The target is the addiction module toxin RelE from an unclassified Verrucomicrobiota bacterium.

Target sequence: MAYKIIFAPTAIARLEDIVRYIAADDPEAAKIFAMRLLERADLLSEFPELGTPYRKRKNVRRLRYDPYFIYYRVRREKASD

Starting minibinder: LKAVIAWLKSFDASKDAVKLGSDLRNKLIEDNKEPAKRRVFVLIERPGDGPALERDIKASEPFIAAYDAANQ

In silico complex, binder last:
Amino acid sequence: MAYKIIFAPTAIARLEDIVRYIAADDPEAAKIFAMRLLERADLLSEFPELGTPYRKRKNVRRLRYDPYFIYYRVRREKASD
Amino acid sequence: LKAVIAWLKSFDASKDAVKLGSDLRNKLIEDNKEPAKRRVFVLIERPGDGPALERDIKASEPFIAAYDAANQ
């Protein structure tokens, strides 16, 4: 059973800002960056525990995509801790 | 999200570079509209932790709560 990947508005806005920054100098690099980041995040649909726990917040994990981490939260049968 | 990735693979960045960011934003907003009970919320992309990260995580809570209420 796969998880749906949902980008919070803050994550969408930041991704747009990063992509615009890269695209100003290298549009193809911006496309590749975005594509690889989304492919990395899409792994969480099958492997939601692939990232490591972010110890300062319960139920937050982070998945490395250099030079960034993708911070995310998994929603299961039990809604929250 | 796979549909957004497929769209992105076909996007002509050399001809439409200015539109890449805004089109990507719109695709993700539309992709979010599909309801699901099993979900992963991507909260933010940052190089590390700190006050800015904590602010972004906190800012995502109302969105998550509204999504959860709509998708019981």
């Amino acid at each position: 059973m796969a998880y749906k990947i949902i980008f919070a508005p803050t994550a969408i806005a930041r991704l747009e800002d990063i992509v615009r920054y890269i695209a100003a100098d290298d549009p193809e690099a911006a496309k590749i960056f975005a594509m690889r980041l989304l492919e990395r995040a899409d792994l969480l649909s099958e492997f939601p525990e692939l990232g490591t726990p972010y110890r300062k917040r319960k139920n937050v994990r982070r998945l490395r995509y250099d030079p960034y981490f993708i911070y995310y939260r998994v929603r299961r049968e039990k809604a929250s801790d | 999200l796979k549909a957004v990735i497929a769209w992105l693979k076909s996007f002509d960045a050399s001809k439409d570079a200015v539109k890449l960011g805004s089109d990507l934003r719109n695709k993700l907003i539309e992709d979010n509209k599909e309801p699901a009970k099993r979900r992963v919320f991507v909260l933010i992309e940052r190089p590390g932790d700190g006050p800015a990260l904590e602010r972004d995580i906190k800012a995502s809570e109302p969105f998550i709560a509204a999504y959860d209420a709509a998708n019981q």

All structures, and every gain or loss in binding, are computed rather than measured.

Does mutating the binder's glutamate 45 to asparagine and proline 47 to alanine hurt predicted binding? Result: no, it is essentially unchanged, and the start remains the running best. At the end of the binder's strand, position 45 trades target Ala11 and Arg14 for Tyr71 and a backbone hydrogen bond with Phe69. Ala47 moves from target Tyr68 to Pro67 and Phe69. These exchanges may cancel out.

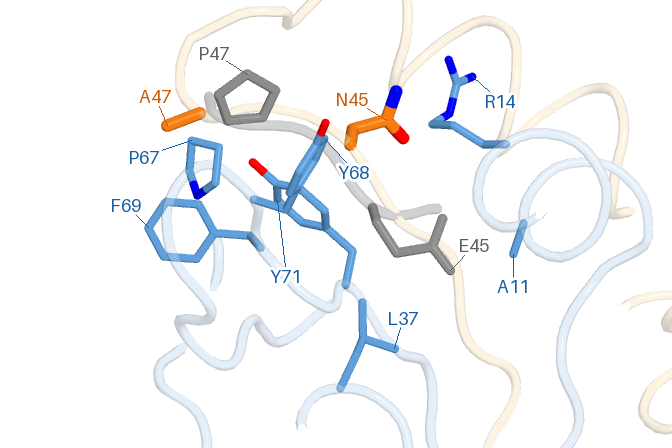
Glutamate 45 to asparagine and proline 47 to alanine near target Arg14, Phe69 and Tyr71, with old side chains gray, new ones orange and target residues blue. Only one of the repeated predictions is pictured each time, with dashes for its possible hydrogen bonds; the text goes by what most predictions agree on, which may be fewer bonds.

Do phenylalanine 41 to tyrosine, glutamate 45 to serine, leucine 53 to isoleucine and phenylalanine 63 to leucine help or hurt? Result: they hurt predicted binding and are dropped. Tyr41 keeps its contacts, and Ser45 shifts as Asn45 does. In the binder's third helix, Ile53 loses target Tyr54 and Leu63 loses Ile6 and Ala8, so thinner packing is a plausible cause.

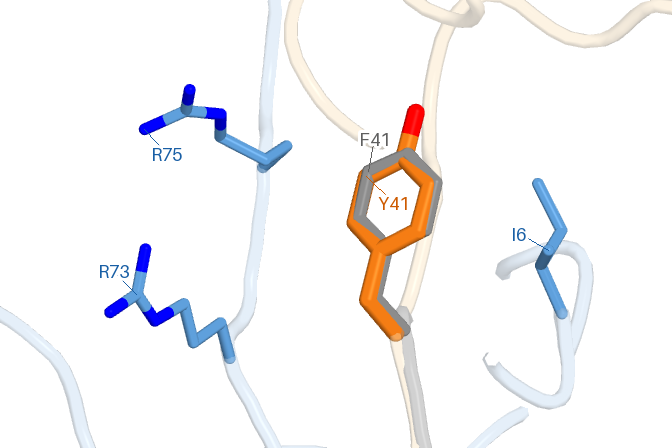
Phenylalanine 41 to tyrosine, with target Ile6, Arg73 and Arg75.

True or false: with aspartate 31 to valine and glutamate 45 to lysine, the binder binds less well than the running best? Result: true, in the model. Val31, in the second helix, cannot keep the salt bridge to target Lys4, and Lys45 brings positive charge near target Arg14. Either could contribute.

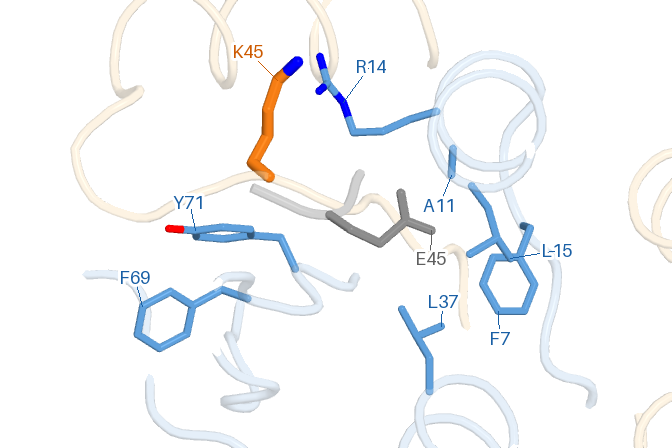
Glutamate 45 to lysine, with target Arg14, Phe69 and Tyr71.

Are isoleucine 5 to methionine, asparagine 32 to isoleucine, arginine 38 to valine and serine 60 to tryptophan likely to be harmful? Result: yes, predicted binding falls. Met5 keeps the same partners, but Ile32 cannot hydrogen-bond to the backbone of target Phe7, and Val38 swaps target Met1 for Arg76. Trp60 reaches target Val60 and Tyr71 through Arg73, yet the added packing does not rescue this mutant.

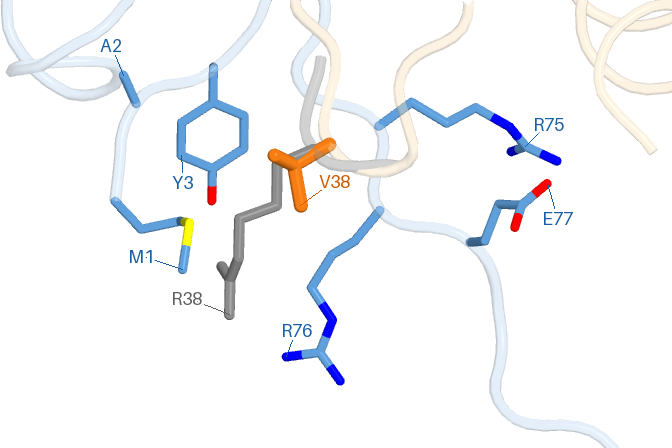
Arginine 38 to valine, with target Met1, Tyr3 and Arg76.

If the binder carried phenylalanine 41 to tyrosine and glycine 48 to valine, would binding get stronger? Result: no, it is predicted to stay about the same, and neither is kept. Tyr41 lies against target Ile6 and Arg75 just as phenylalanine does. Val48 gives up a loop backbone hydrogen bond to target Tyr71, apparently at little cost.

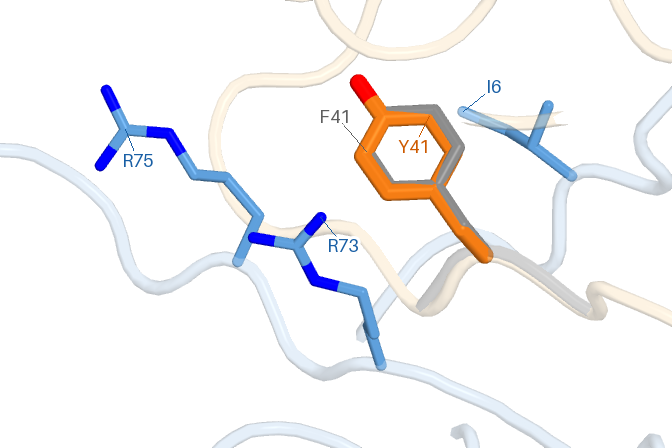
Phenylalanine 41 to tyrosine beside target Ile6, Arg73 and Arg75.

Do lysine 2 to asparagine, leucine 28 to methionine, glutamate 45 to aspartate and leucine 53 to aspartate tighten or loosen the complex? Result: they loosen the modelled complex. Asn2 forfeits the salt bridge to target Asp42. Asp53 hydrogen-bonds to target Tyr54 but stops packing against that ring and Tyr71. These losses may outweigh Met28's new reach to target Leu15 and Leu38, while Asp45 makes the familiar shift to Phe69.

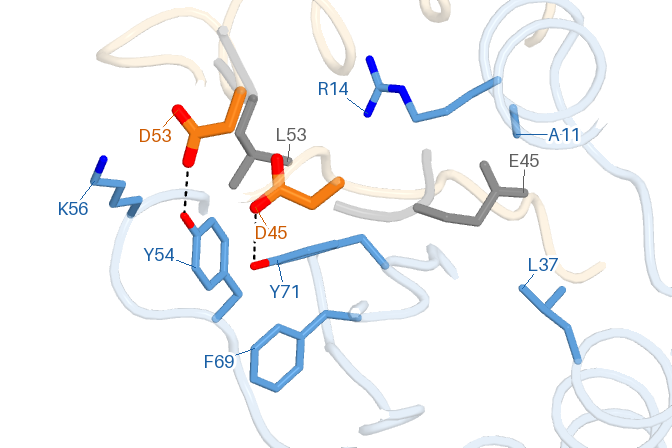
Glutamate 45 to aspartate and leucine 53 to aspartate, with target Tyr54, Phe69 and Tyr71.

Do leucine 8 to methionine and isoleucine 44 to tryptophan hurt binding? Result: yes, they are predicted to. Met8 preserves the first helix's contacts with target Lys31, Ala34 and Met35. Trp44 loses target Thr10 and gains no partner, suggesting that a large ring fits this strand position poorly.

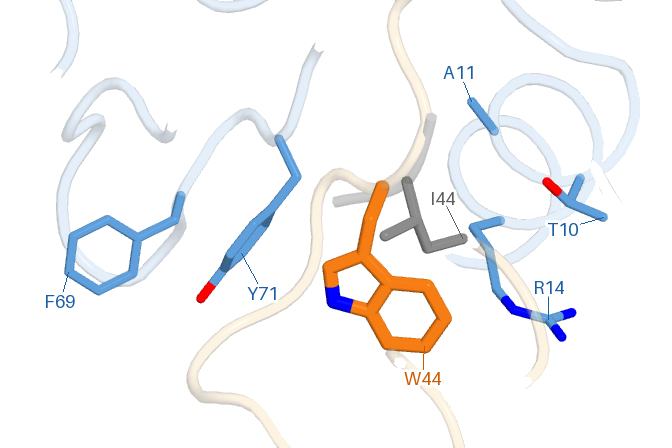
Isoleucine 44 to tryptophan, with target Thr10, Arg14 and Tyr71.

Do valine 42 to leucine and glutamate 45 to aspartate help or hurt? Result: they hurt predicted binding. Leu42 retains its backbone pairing and adds target Ala41, while Asp45 forms a salt bridge with target Arg14. Neither explains the decline, though neighbouring binder Leu43 loses target Thr10 and Val60.

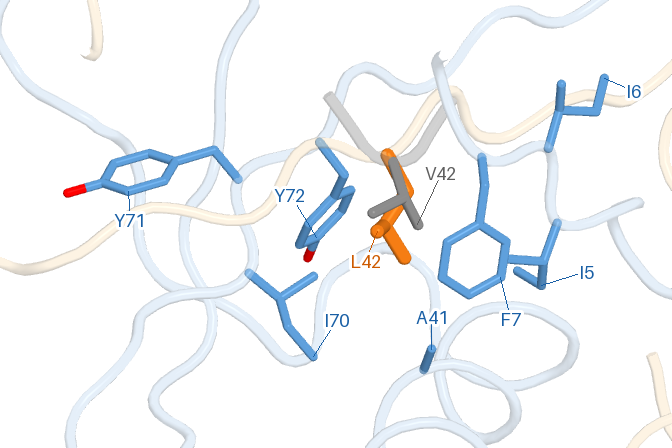
Valine 42 to leucine, with target Phe7, Ala41 and Ile70.

True or false: with leucine 43 to tryptophan and arginine 46 to proline, the binder binds less well than the running best? Result: false, predicted binding improves, and this mutant becomes the running best. Trp43 trades target Thr10 and Val60 for Ala8 while staying against Tyr71, Tyr72 and Arg73. Pro46 loses a backbone bond to target Phe69, but packs on Tyr68 and removes a positive charge beside Arg14. Better packing and less repulsion could both contribute.

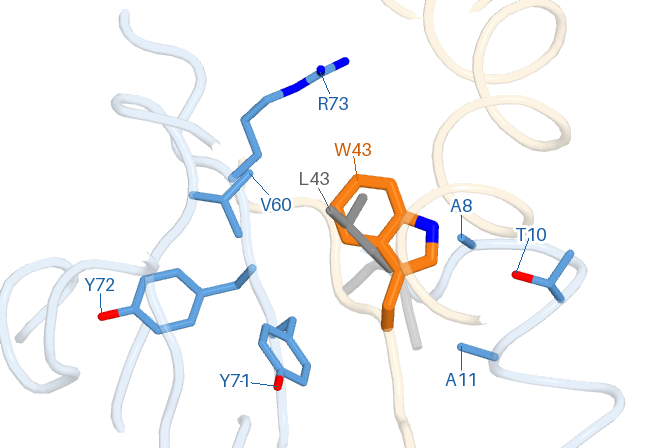
Leucine 43 to tryptophan, with target Ala8, Tyr71, Tyr72 and Arg73.

Are glycine 21 to alanine, asparagine 26 to aspartate, phenylalanine 41 to tyrosine and lysine 58 to glutamate likely to be harmful? Result: no, they are predicted to be beneficial, and all enter the running best. Ala21 settles against target Glu16, Val19 and Arg20, where glycine makes only glancing contact, and alanine generally steadies a helix. Tyr41 adds contact with target Arg75. Asp26 and Glu58 have no lasting target partner. No single mutation can claim the gain.

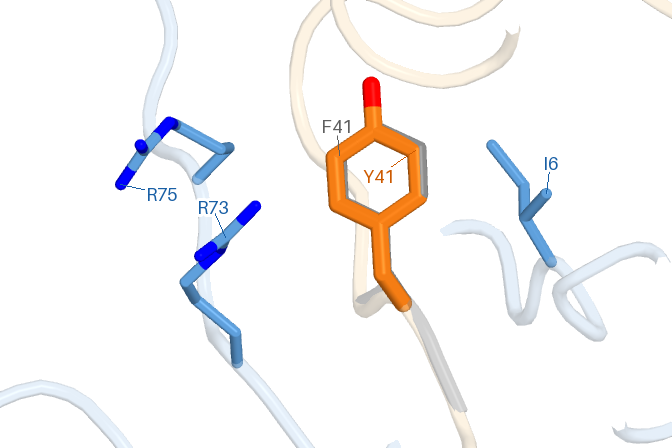
Phenylalanine 41 to tyrosine, alongside target Ile6, Arg73 and Arg75.

If the binder carried leucine 8 to serine, serine 14 to threonine, arginine 25 to lysine and leucine 53 to glutamate, would binding get stronger? Result: no, it is predicted to weaken sharply. Small, polar Ser8 loses target Lys31 and Ala34, a likely cost. Thr14 sits clear of the target, and Lys25 keeps the salt bridge to target Glu16. Glu53 still touches target Tyr54 and Tyr71, but places a charge against their rings.

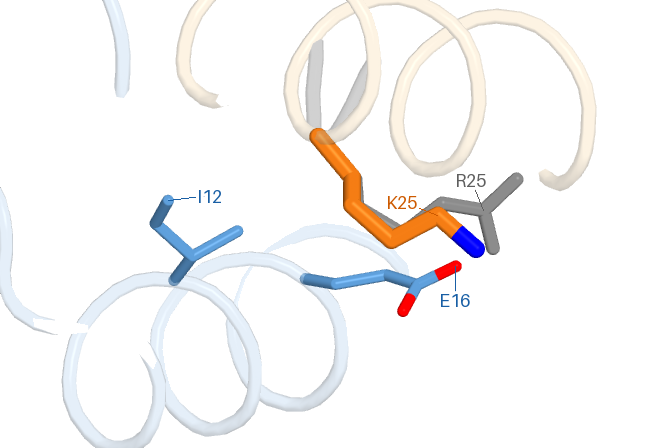
Arginine 25 to lysine, with target Ile12 and Glu16.

Do leucine 20 to histidine and lysine 37 to alanine tighten or loosen the complex? Result: they loosen it in the model. The more polar His20 loses target Val19 and Ala30, nonpolar partners well suited to leucine. Ala37, in the loop before the strand, loses a backbone hydrogen bond with target Glu77. Both losses may matter.

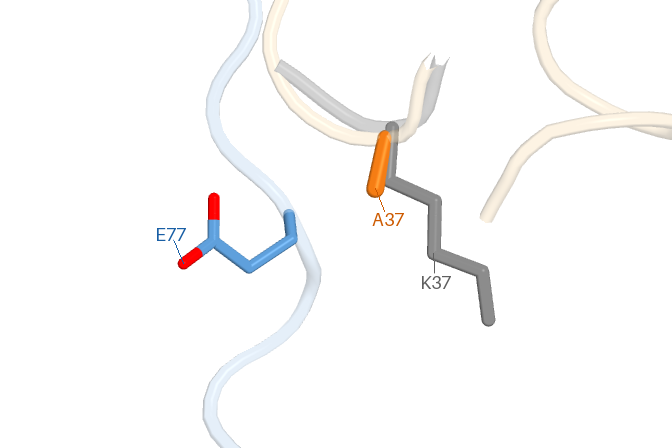
Lysine 37 to alanine, with target Glu77.

Do aspartate 31 to tryptophan, isoleucine 44 to leucine, proline 46 to arginine and tyrosine 67 to tryptophan hurt binding? Result: no, predicted binding is essentially unchanged, and the running best stands. Trp31 replaces the salt bridge to target Lys4 with packing on Lys4 and Phe7, and Trp67 also reaches Lys4. That may offset Leu44's loss of target Phe7 and Ala11. The restored Arg46 now touches only target Tyr68, avoiding Arg14.

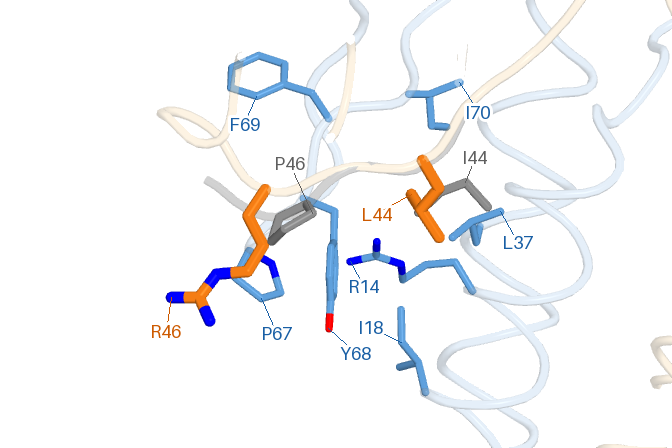
Isoleucine 44 to leucine and proline 46 to arginine, with target Arg14, Leu37 and Tyr68.

Do glutamate 45 to asparagine and proline 51 to lysine help or hurt? Result: they help predicted binding, giving a new running best. Asn45 keeps target Phe69 and Tyr71 but gives up the salt bridge Glu45 has by now formed with Arg14. Lys51 has no stable target contact. The contacts do not explain the gain, though replacing proline might let the third helix settle differently.

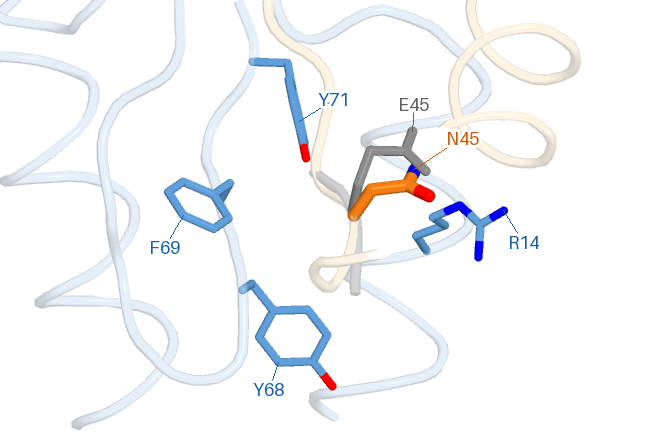
Glutamate 45 to asparagine, with target Arg14, Phe69 and Tyr71.

True or false: with leucine 53 to isoleucine and phenylalanine 63 to leucine, the binder binds less well than the running best? Result: true, predicted binding is far weaker. Ile53 loses target Tyr54 and Leu63 loses target Ile6, as in the earlier mutant containing this pair. Side-chain shape and size seem to matter here, since both replacements are still hydrophobic.

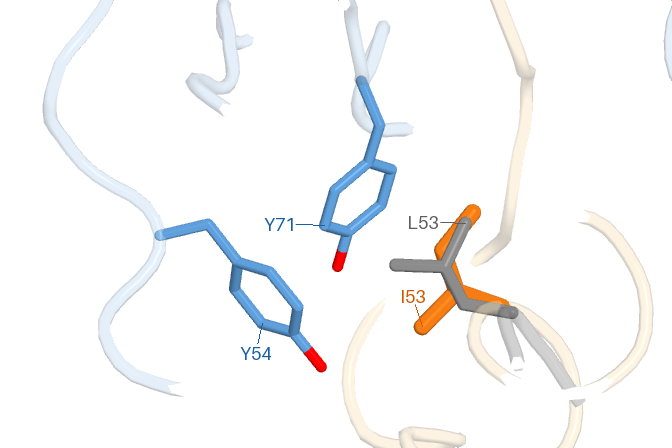
Leucine 53 to isoleucine, with target Tyr54 and Tyr71.

Are glutamate 54 to proline and aspartate 56 to glycine likely to be harmful? Result: yes, predicted binding drops steeply. Pro54 loses the salt bridge to target Arg57. Gly56 loses the one to target Arg14, along with a hydrogen bond to Thr10. Proline and glycine may also destabilize this helix.

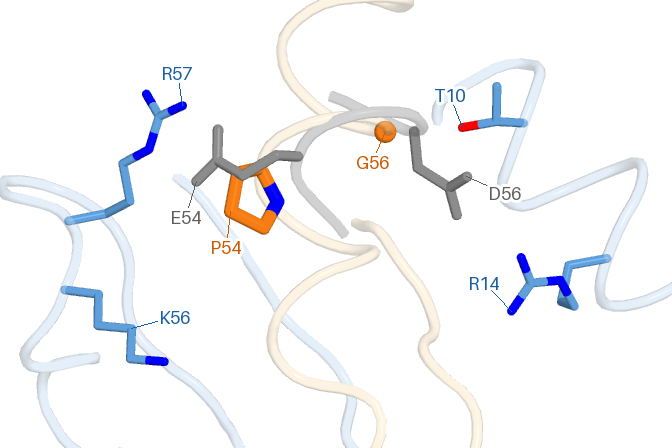
Glutamate 54 to proline and aspartate 56 to glycine, with target Thr10, Arg14 and Arg57.

The best design overall carries Ala21, Asp26, Tyr41, Trp43, Asn45, Pro46, Lys51 and Glu58, and is predicted to bind far better than the start.

Final sequence: LKAVIAWLKSFDASKDAVKLASDLRDKLIEDNKEPAKRRVYVWINPPGDGKALERDIEASEPFIAAYDAANQ

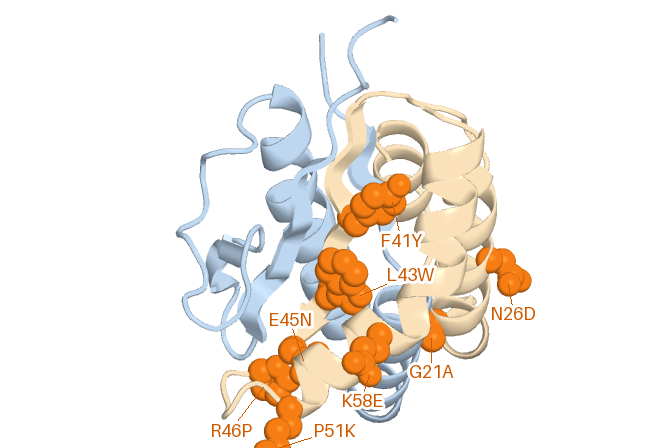
The whole final complex, with the target pale blue, the binder pale orange and side chains that differ from the start as orange spheres.

The predictions favor a binder strand, residues 38 to 45, that pairs with target Lys4 to Ala8 on one side and Phe69 to Arg75 on the other. Along it they favor an aromatic ring at 41, valine at 42, tryptophan at 43 and an aliphatic side chain at 44, followed by uncharged Asn45 and Pro46.

On the target's helices, they favor nonpolar binder residues: Leu8 against Ala34 and Met35, and Leu20 and Ala21 against Val19. The binder's third helix does best with Leu53 against target Tyr54 and Tyr71, Phe63 against Ile6, and acidic residues at 54 and 56 facing Arg57 and Arg14.

Most of these preferences are inferred from combined mutations. With that caution, the predictions argue against polar residues at binder positions 8, 20 and 53, tryptophan at 44, positive charge close to target Arg14, trimmed packing in the third helix, and proline or glycine in place of that helix's acidic residues.